# Variants of a minibinder against cyclin-D3

The target was the cyclin N-terminal domain of human G1/S-specific cyclin-D3.

Target sequence: VLQSLLRLEERYVPRASYFQCVQREIKPHMRKMLAYWMLEVCEEQRCEEEVFPLAMNYLDRYLSCVPTRKAQLQLLGAVCMLLASKLRETTPLTIEKLCIYTDHAVSPRQLRDWEVLVLGKLKWDL

Starting binder sequence: GPRALRFAFRHVFELLEQNEEAFQFIARQMEVIDEEAEDNGFDRADGAELLRVLLSGMAEGRSEEEIERLLRERVEELKRRKRRRQ

Predicted complex (target, then binder):
Amino acid sequence: VLQSLLRLEERYVPRASYFQCVQREIKPHMRKMLAYWMLEVCEEQRCEEEVFPLAMNYLDRYLSCVPTRKAQLQLLGAVCMLLASKLRETTPLTIEKLCIYTDHAVSPRQLRDWEVLVLGKLKWDL
Amino acid sequence: GPRALRFAFRHVFELLEQNEEAFQFIARQMEVIDEEAEDNGFDRADGAELLRVLLSGMAEGRSEEEIERLLRERVEELKRRKRRRQ
Repeated sequence: VLQSLLRLEERYVPRASYFQCVQREIKPHMRKMLAYWMLEVCEEQRCEEEVFPLAMNYLDRYLSCVPTRKAQLQLLGAVCMLLASKLRETTPLTIEKLCIYTDHAVSPRQLRDWEVLVLGKLKWDL
Repeated sequence: GPRALRFAFRHVFELLEQNEEAFQFIARQMEVIDEEAEDNGFDRADGAELLRVLLSGMAEGRSEEEIERLLRERVEELKRRKRRRQ
């Protein structure tokens, strides 16, 4: 039983450990702040309940393997929501709406470029 | 506040890049918020309310001391709300 729990924990632990080995700029409180923003967007847009946790899964998987700059964090969160929404929703979040939610700190071109980039890093395994 | 909160998030994400002192202060306050939520059994909406106080204070340029005071006051109000519901 304990070993089974440790195996499940190992499945999810790489996300948490990235603060100590992969990431030099991204700290736990930054992830928490990004998560609050992402949750606010998902709730205001009335996304399906599974969109937020799936977007967080994508975020953690990306951060577990790609060193990321603080300046890219909100863009990454927006892309993760875009991908999760496209997978789970009949009427997904649009790039235009996501740009509005960043108060235009993120451009449509950035979202389109990073959608492909993030998908590649996730090995197309959504 | 939807528009005000979007502006506050934009500002805070900019500050995290540009201002190490602000970064460290935010880190300390998020730890304080986590501890208070755990100690008092605050739910996610309560935690979000505290985070909004922090983020709005940062975006408005309030001093660290003033933001800390505003957070403490809101924690006490949340405690009062919780007691009244019981």

All structures and effects on binding were computed, and none was tested by experiment.

## 1. Positions 13, 23 and 30

When the starting binder, the first parent, underwent F to Y at position 13, F to S at 23 and M to K at 30, the complex was predicted to form far less readily. The original residues had covered target H29, M30, K32, M33, L34, W37 and Q74. No reliable pose emerged, perhaps because more polar replacements suited this largely hydrophobic patch poorly.

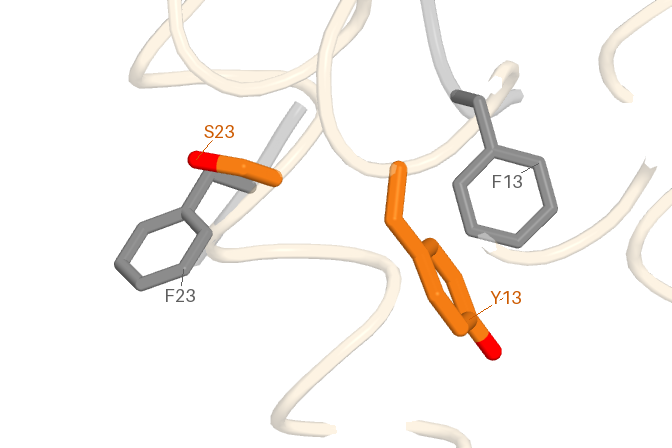
F to Y at position 13 and F to S at 23, with the parent overlaid on the new pose (old side chains gray, new ones orange, and target residues, where drawn, blue). Here and below, any dashes link polar atoms that lie close in one sampled model; the text follows the consensus of the predictions, so the two can differ.

## 2. Positions 10, 27 and 34

Changing R to F at position 10, A to S at 27 and D to E at 34 greatly decreased predicted affinity. Binder R10 and D34 had formed salt bridges with target D103 and K32, while A27 rested against target H29. Phenylalanine cannot pair charges, but the pose was too uncertain to locate the cause.

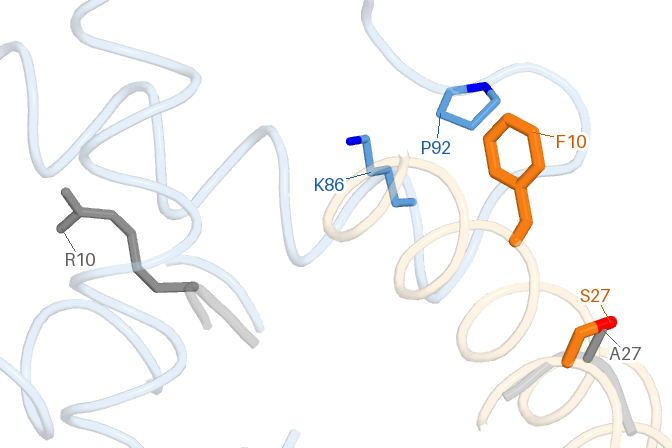
R to F at position 10 and A to S at 27, with the parent overlaid, near target K86 and P92.

## 3. Positions 34 and 48

Combining D to E at position 34 with A to E at 48 was modeled as strongly affinity-reducing. Binder D34 had paired with target K32, and A48 had grazed target Y36. No dependable pose was found; the longer glutamates may have fitted poorly at either site.

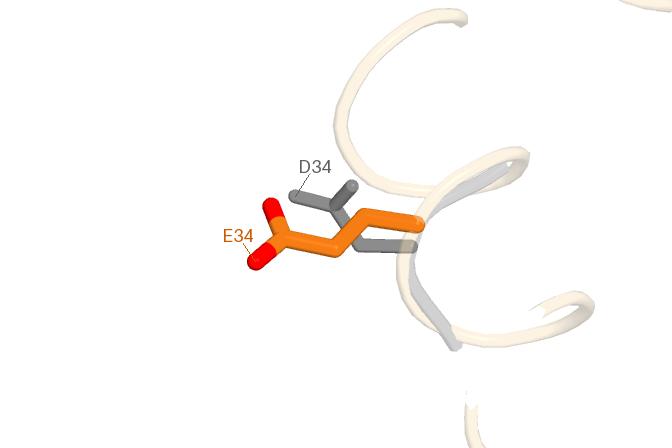
D to E at position 34, with the parent overlaid.

## 4. Positions 10 and 48

Taken together, R to T at position 10 and A to S at 48 appeared roughly binding-neutral in the model, and the parent was kept. The pose shifted: binder T10 lacked the arginine's contacts with target D103 and A105, and F13 left target M33 and L34. A hydrogen bond from S48 to target E40 and a salt bridge from binder R3 to target E44 may have compensated.

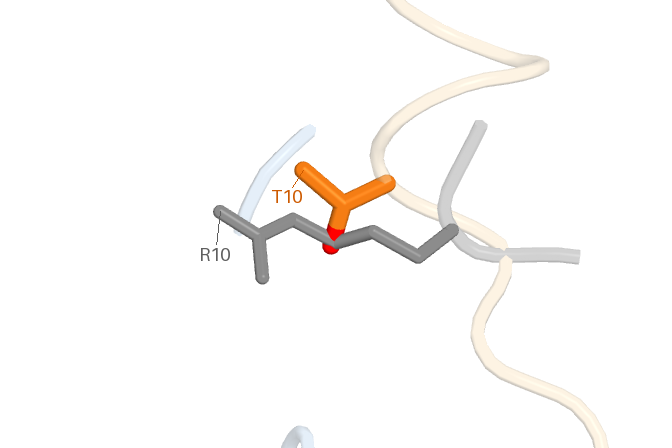
R to T at position 10, with the parent overlaid.

## 5. Positions 10 and 52

The variant with R to F at position 10 and R to E at 52 was expected to lose much of its affinity. Both arginines had paired with target acids, D103 and E40. Removing one charge and reversing the other plausibly explained the lack of a reliable pose.

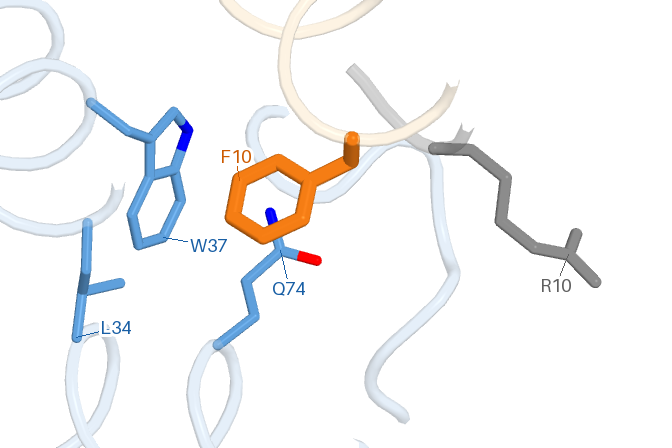
R to F at position 10, with the parent overlaid, near target L34, W37 and Q74.

## 6. Positions 7 and 9

With F to R at position 7 and F to Y at 9, predicted binding far outperformed the parent's. Binder Y9 kept the ring's packing against target M33 and W37 and also reached E40, which could suit its hydroxyl. R7, like F7, only brushed target D103, though its charge may have complemented that acid. This variant became the parent.

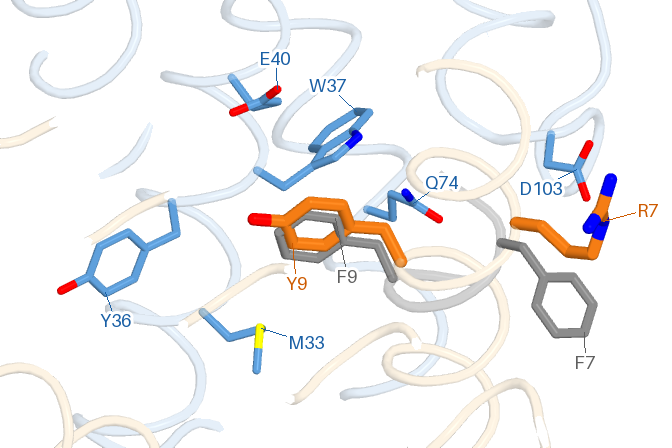
F to Y at position 9 and F to R at 7, with target M33, Y36, W37, E40, Q74 and D103.

## 7. Positions 12 and 13

After V to L at position 12 and F to S at 13, the complex was predicted to form far less readily. Binder V12 had touched target M33, while F13 lay against target M33, L34, W37 and Q74. The pose became uncertain, possibly because serine could not fill the ring's space.

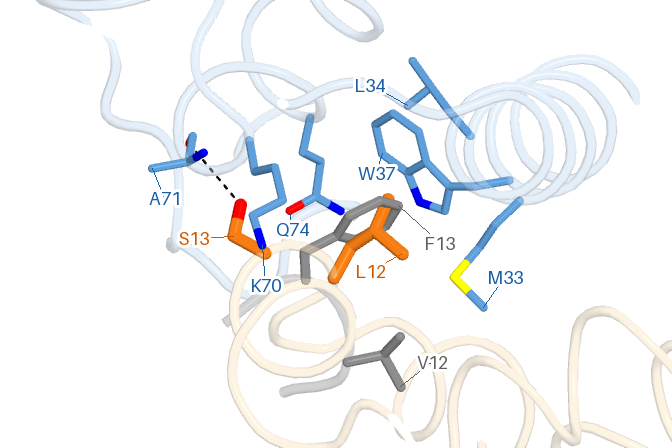
F to S at position 13 and V to L at 12, with target M33, L34, W37, K70, A71 and Q74.

## 8. Positions 10 and 44

Within the binder, R to I at position 10 and R to H at 44 sharply decreased computed affinity. R10 had hydrogen-bonded to the backbone of target D103, and R44 had paired with target E43. Neither replacement offered arginine's reach or dependable charge, and no credible pose resulted.

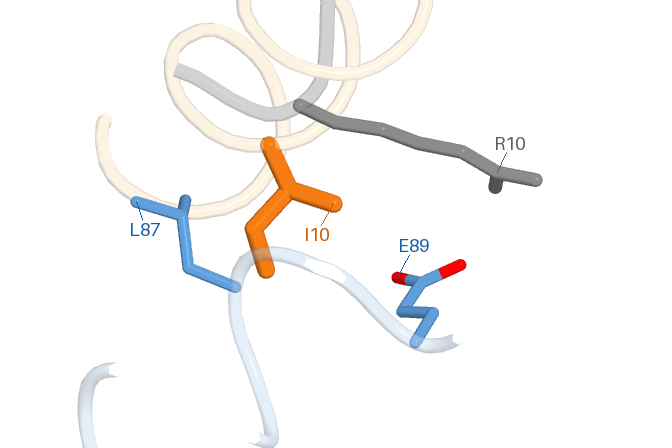
R to I at position 10, with the parent overlaid, near target L87 and E89.

## 9. Positions 6 and 44

Pairing R to L at position 6 with R to D at 44 was predicted to be strongly affinity-reducing. Binder L6 kept contact with target Y101 but lost I100. D44 gave up the salt bridge to target E43, an acid that may have repelled it.

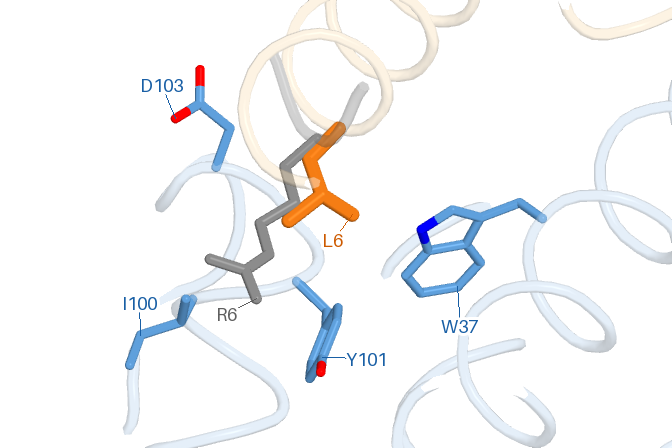
R to L at position 6, with target W37, I100, Y101 and D103.

## 10. Positions 2 and 52

Together, P to S at position 2 and R to S at 52 probably disfavored modeled binding. Binder S2 hydrogen-bonded to target E44, which proline had scarcely reached, but S52 lost the salt bridge to target E40. The new bond may not have repaid that loss.

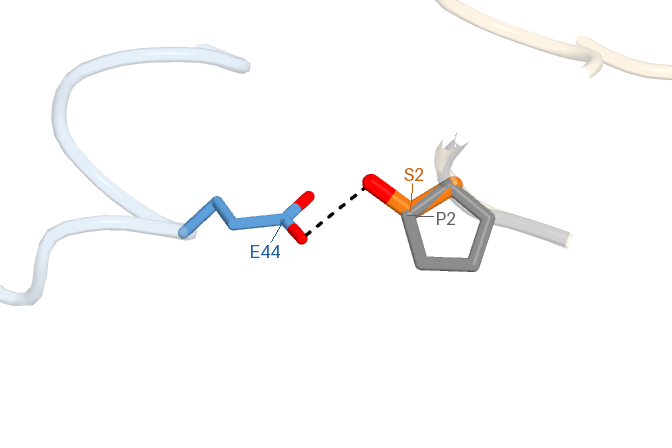
P to S at position 2, with target E44.

## 11. Positions 31 and 52

The variant with E to Y at position 31 and R to Y at 52 was expected to suffer a large loss of affinity. Binder E31 had made no lasting target contact, whereas R52 had paired with target E40. Losing that pair seemed the likelier cause, although the variant could not be placed reliably.

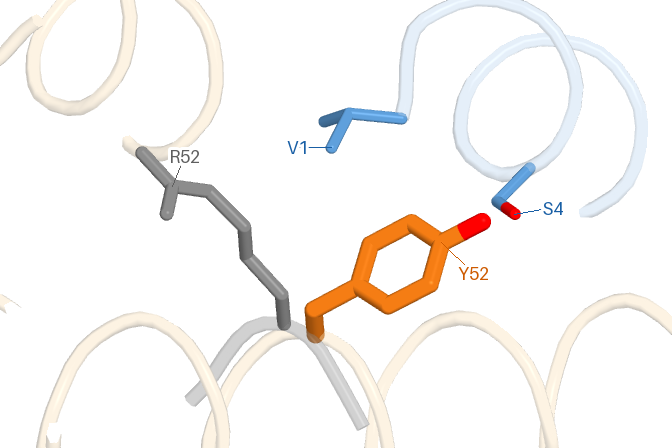
R to Y at position 52, with the parent overlaid, near target V1 and S4.

## 12. Positions 5 and 44

With L to H at position 5 and R to K at 44, predicted binding probably underperformed the parent's. Binder K44 preserved the salt bridge to target E43. H5 replaced leucine's packing against target E40 with a hydrogen bond, and binder Y9 added another. Binder R52 lost its bridge to that acid, suggesting competition for it.

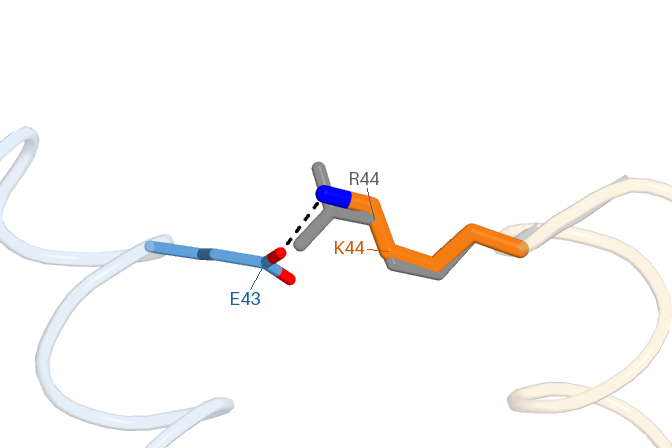
R to K at position 44, with the parent overlaid, near target E43.

## 13. Positions 6 and 13

When the binder underwent R to S at position 6 and F to L at 13, the complex was predicted to form far less readily. R6 had lain along target I100 and Y101, and F13 against the patch around target W37. The pose was unresolved, and the smaller side chains may have underfilled both sites.

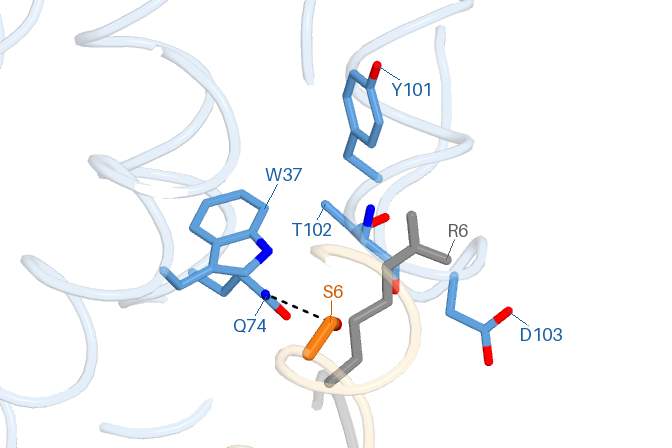
R to S at position 6, with the parent overlaid, near target W37, Q74, Y101, T102 and D103.

## 14. Positions 34 and 44

Changing D to Y at position 34 and R to Y at 44 decreased predicted affinity. Salt bridges to target K32 and E43 gave way to Y34 packing against target L2, L6 and Y36, and Y44 contacting target E40 and E43. These gains apparently did not offset the losses, which included binder Y9, A27 and L51 leaving target M33, H29 and Y36, respectively.

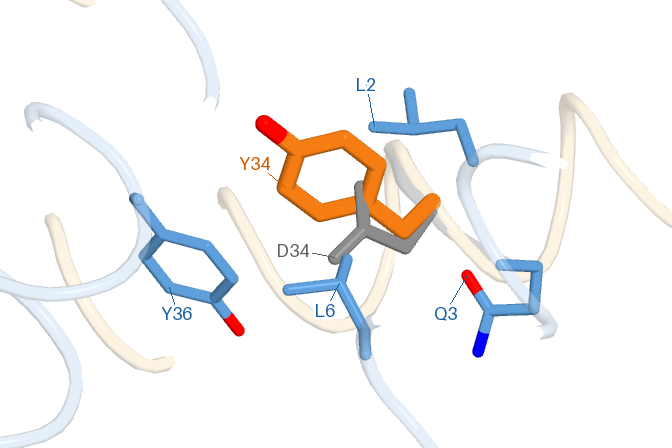
D to Y at position 34, with the parent overlaid, near target L2, Q3, L6 and Y36.

## 15. Positions 9 and 17

In the modeled complex, Y to F at position 9 with E to W at 17 was an affinity-reducing change. Binder F9 kept tyrosine's partners and added target Y36, while W17 touched target K70 as well as A71. The added packing did not explain the decline, but the loss of binder R52's salt bridge to target E40 may have contributed.

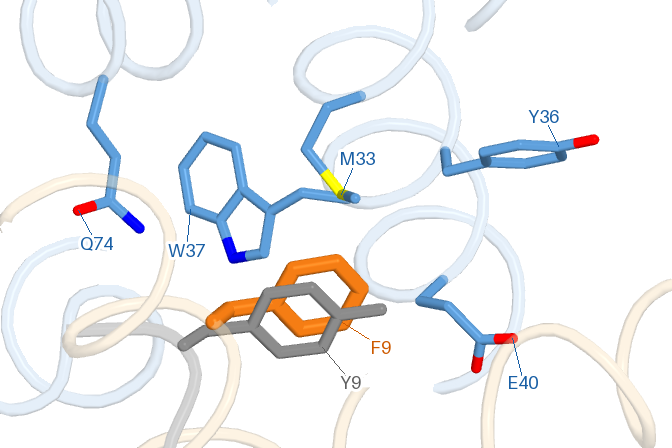
Y to F at position 9, with target M33, Y36, W37, E40 and Q74.

## 16. Positions 17 and 52

As a pair, E to A at position 17 and R to H at 52 appeared to disfavor modeled binding strongly. The binder adopted a different pose, with position 17 moving from target A71 to R31, A35 and Y36. H52 made no stable contact, so losing the bridge to target E40 may have allowed the move.

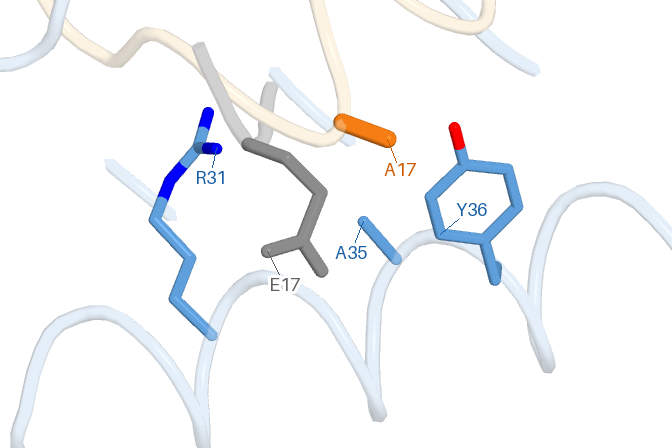
E to A at position 17, with the parent overlaid, near target R31, A35 and Y36.

## 17. Positions 7, 31 and 60

The variant with R to F at position 7 and E to R at both 31 and 60 was predicted to lose much of its affinity. Binder R7 had only skimmed target D103, and neither glutamate had held a target contact. No trustworthy pose emerged, and the contacts did not explain why.

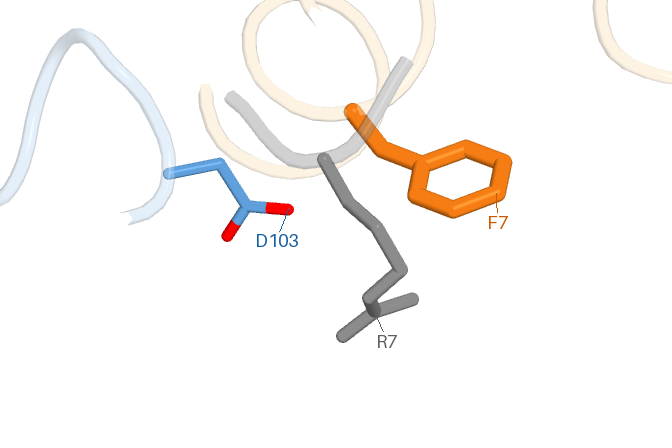
R to F at position 7, with target D103.

## 18. Positions 12 and 17

With V to A at position 12 and E to A at 17, computed binding far outperformed the parent's. Binder A12 still met target M33, and A17 lay against target K70 as well as A71, although binder R44 lost its bridge to target E43. Small, helix-favoring alanines may have let the first helix sit better. Both mutations were carried forward.

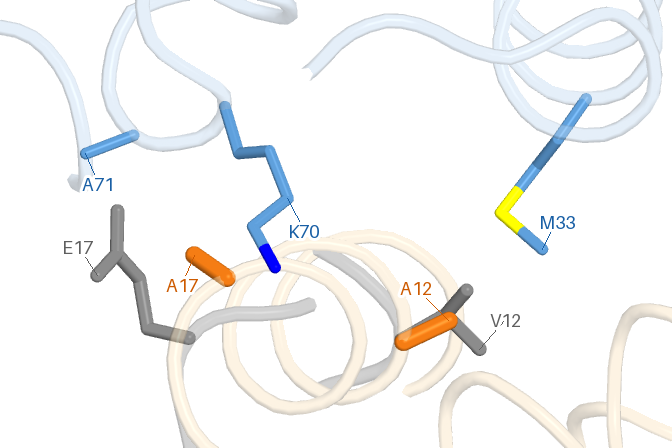
E to A at position 17 and V to A at 12, with target M33, K70 and A71.

## 19. Positions 16, 23 and 56

After L to I at position 16, F to D at 23 and S to A at 56, the complex was predicted to form slightly more readily. Binder I16 retained target M30 and M33 and added packing and a backbone hydrogen bond with target K70. D23 traded the ring's contacts with target K27, H29 and M30 for a hydrogen bond to H29, and position 56 remained without a stable contact. The gains perhaps narrowly outweighed the losses, and all three mutations were kept.

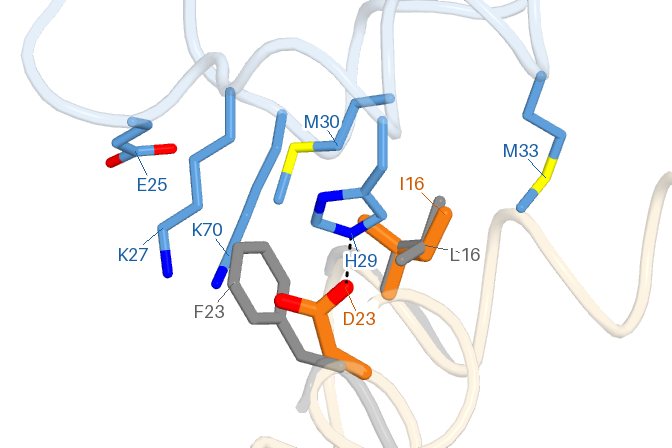
L to I at position 16 and F to D at 23, with target E25, K27, H29, M30, M33 and K70.

## What the predictions favored

Variant 19 was the best overall, with far stronger predicted binding than the start and a confidently modeled interface. Its mutated residues were R7, Y9, A12, I16, A17, D23 and A56.

Final binder sequence: GPRALRRAYRHAFELIAQNEEADQFIARQMEVIDEEAEDNGFDRADGAELLRVLLAGMAEGRSEEEIERLLRERVEELKRRKRRRQ

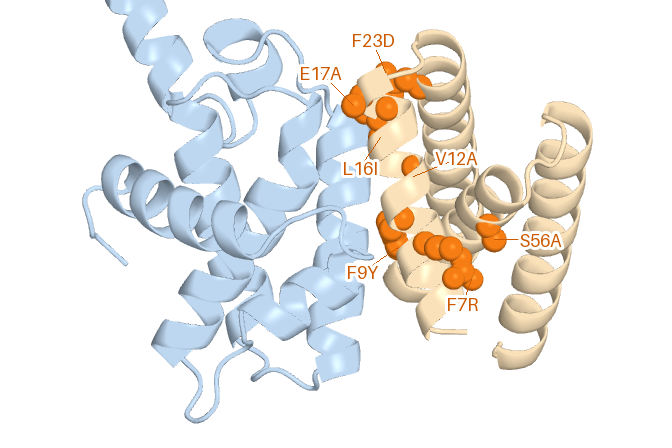
The final complex, with the target pale blue, the binder pale orange and side chains that differ from the start as orange spheres.

Mutations always came in groups, so preferences at single positions were inferred. On the binder's first helix, the predictions favored aromatic Y9 and F13 against target M33 and W37, alanines at 12 and 17, and an aliphatic residue at 16. Binder R6 and R10 reached the target stretch from I100 to A105, with R7 at the margin. On the other helices, binder A27, M30, A48, L51 and L55 supplied nonpolar packing around target H29, M33 and Y36, and position 23 accepted a hydrogen-bonding aspartate. Binder D34 and R52 complemented the charges of target K32 and E40.

The predictions argued against replacing binder R6, F13, D34 or R52, and against hydrophobic residues at position 10, where threonine was tolerated alongside S48. They also favored keeping binder R44, although its salt bridge was dispensable. Overall, the models favored an aromatic center with small neighbors, bordered by charges matched to the target's.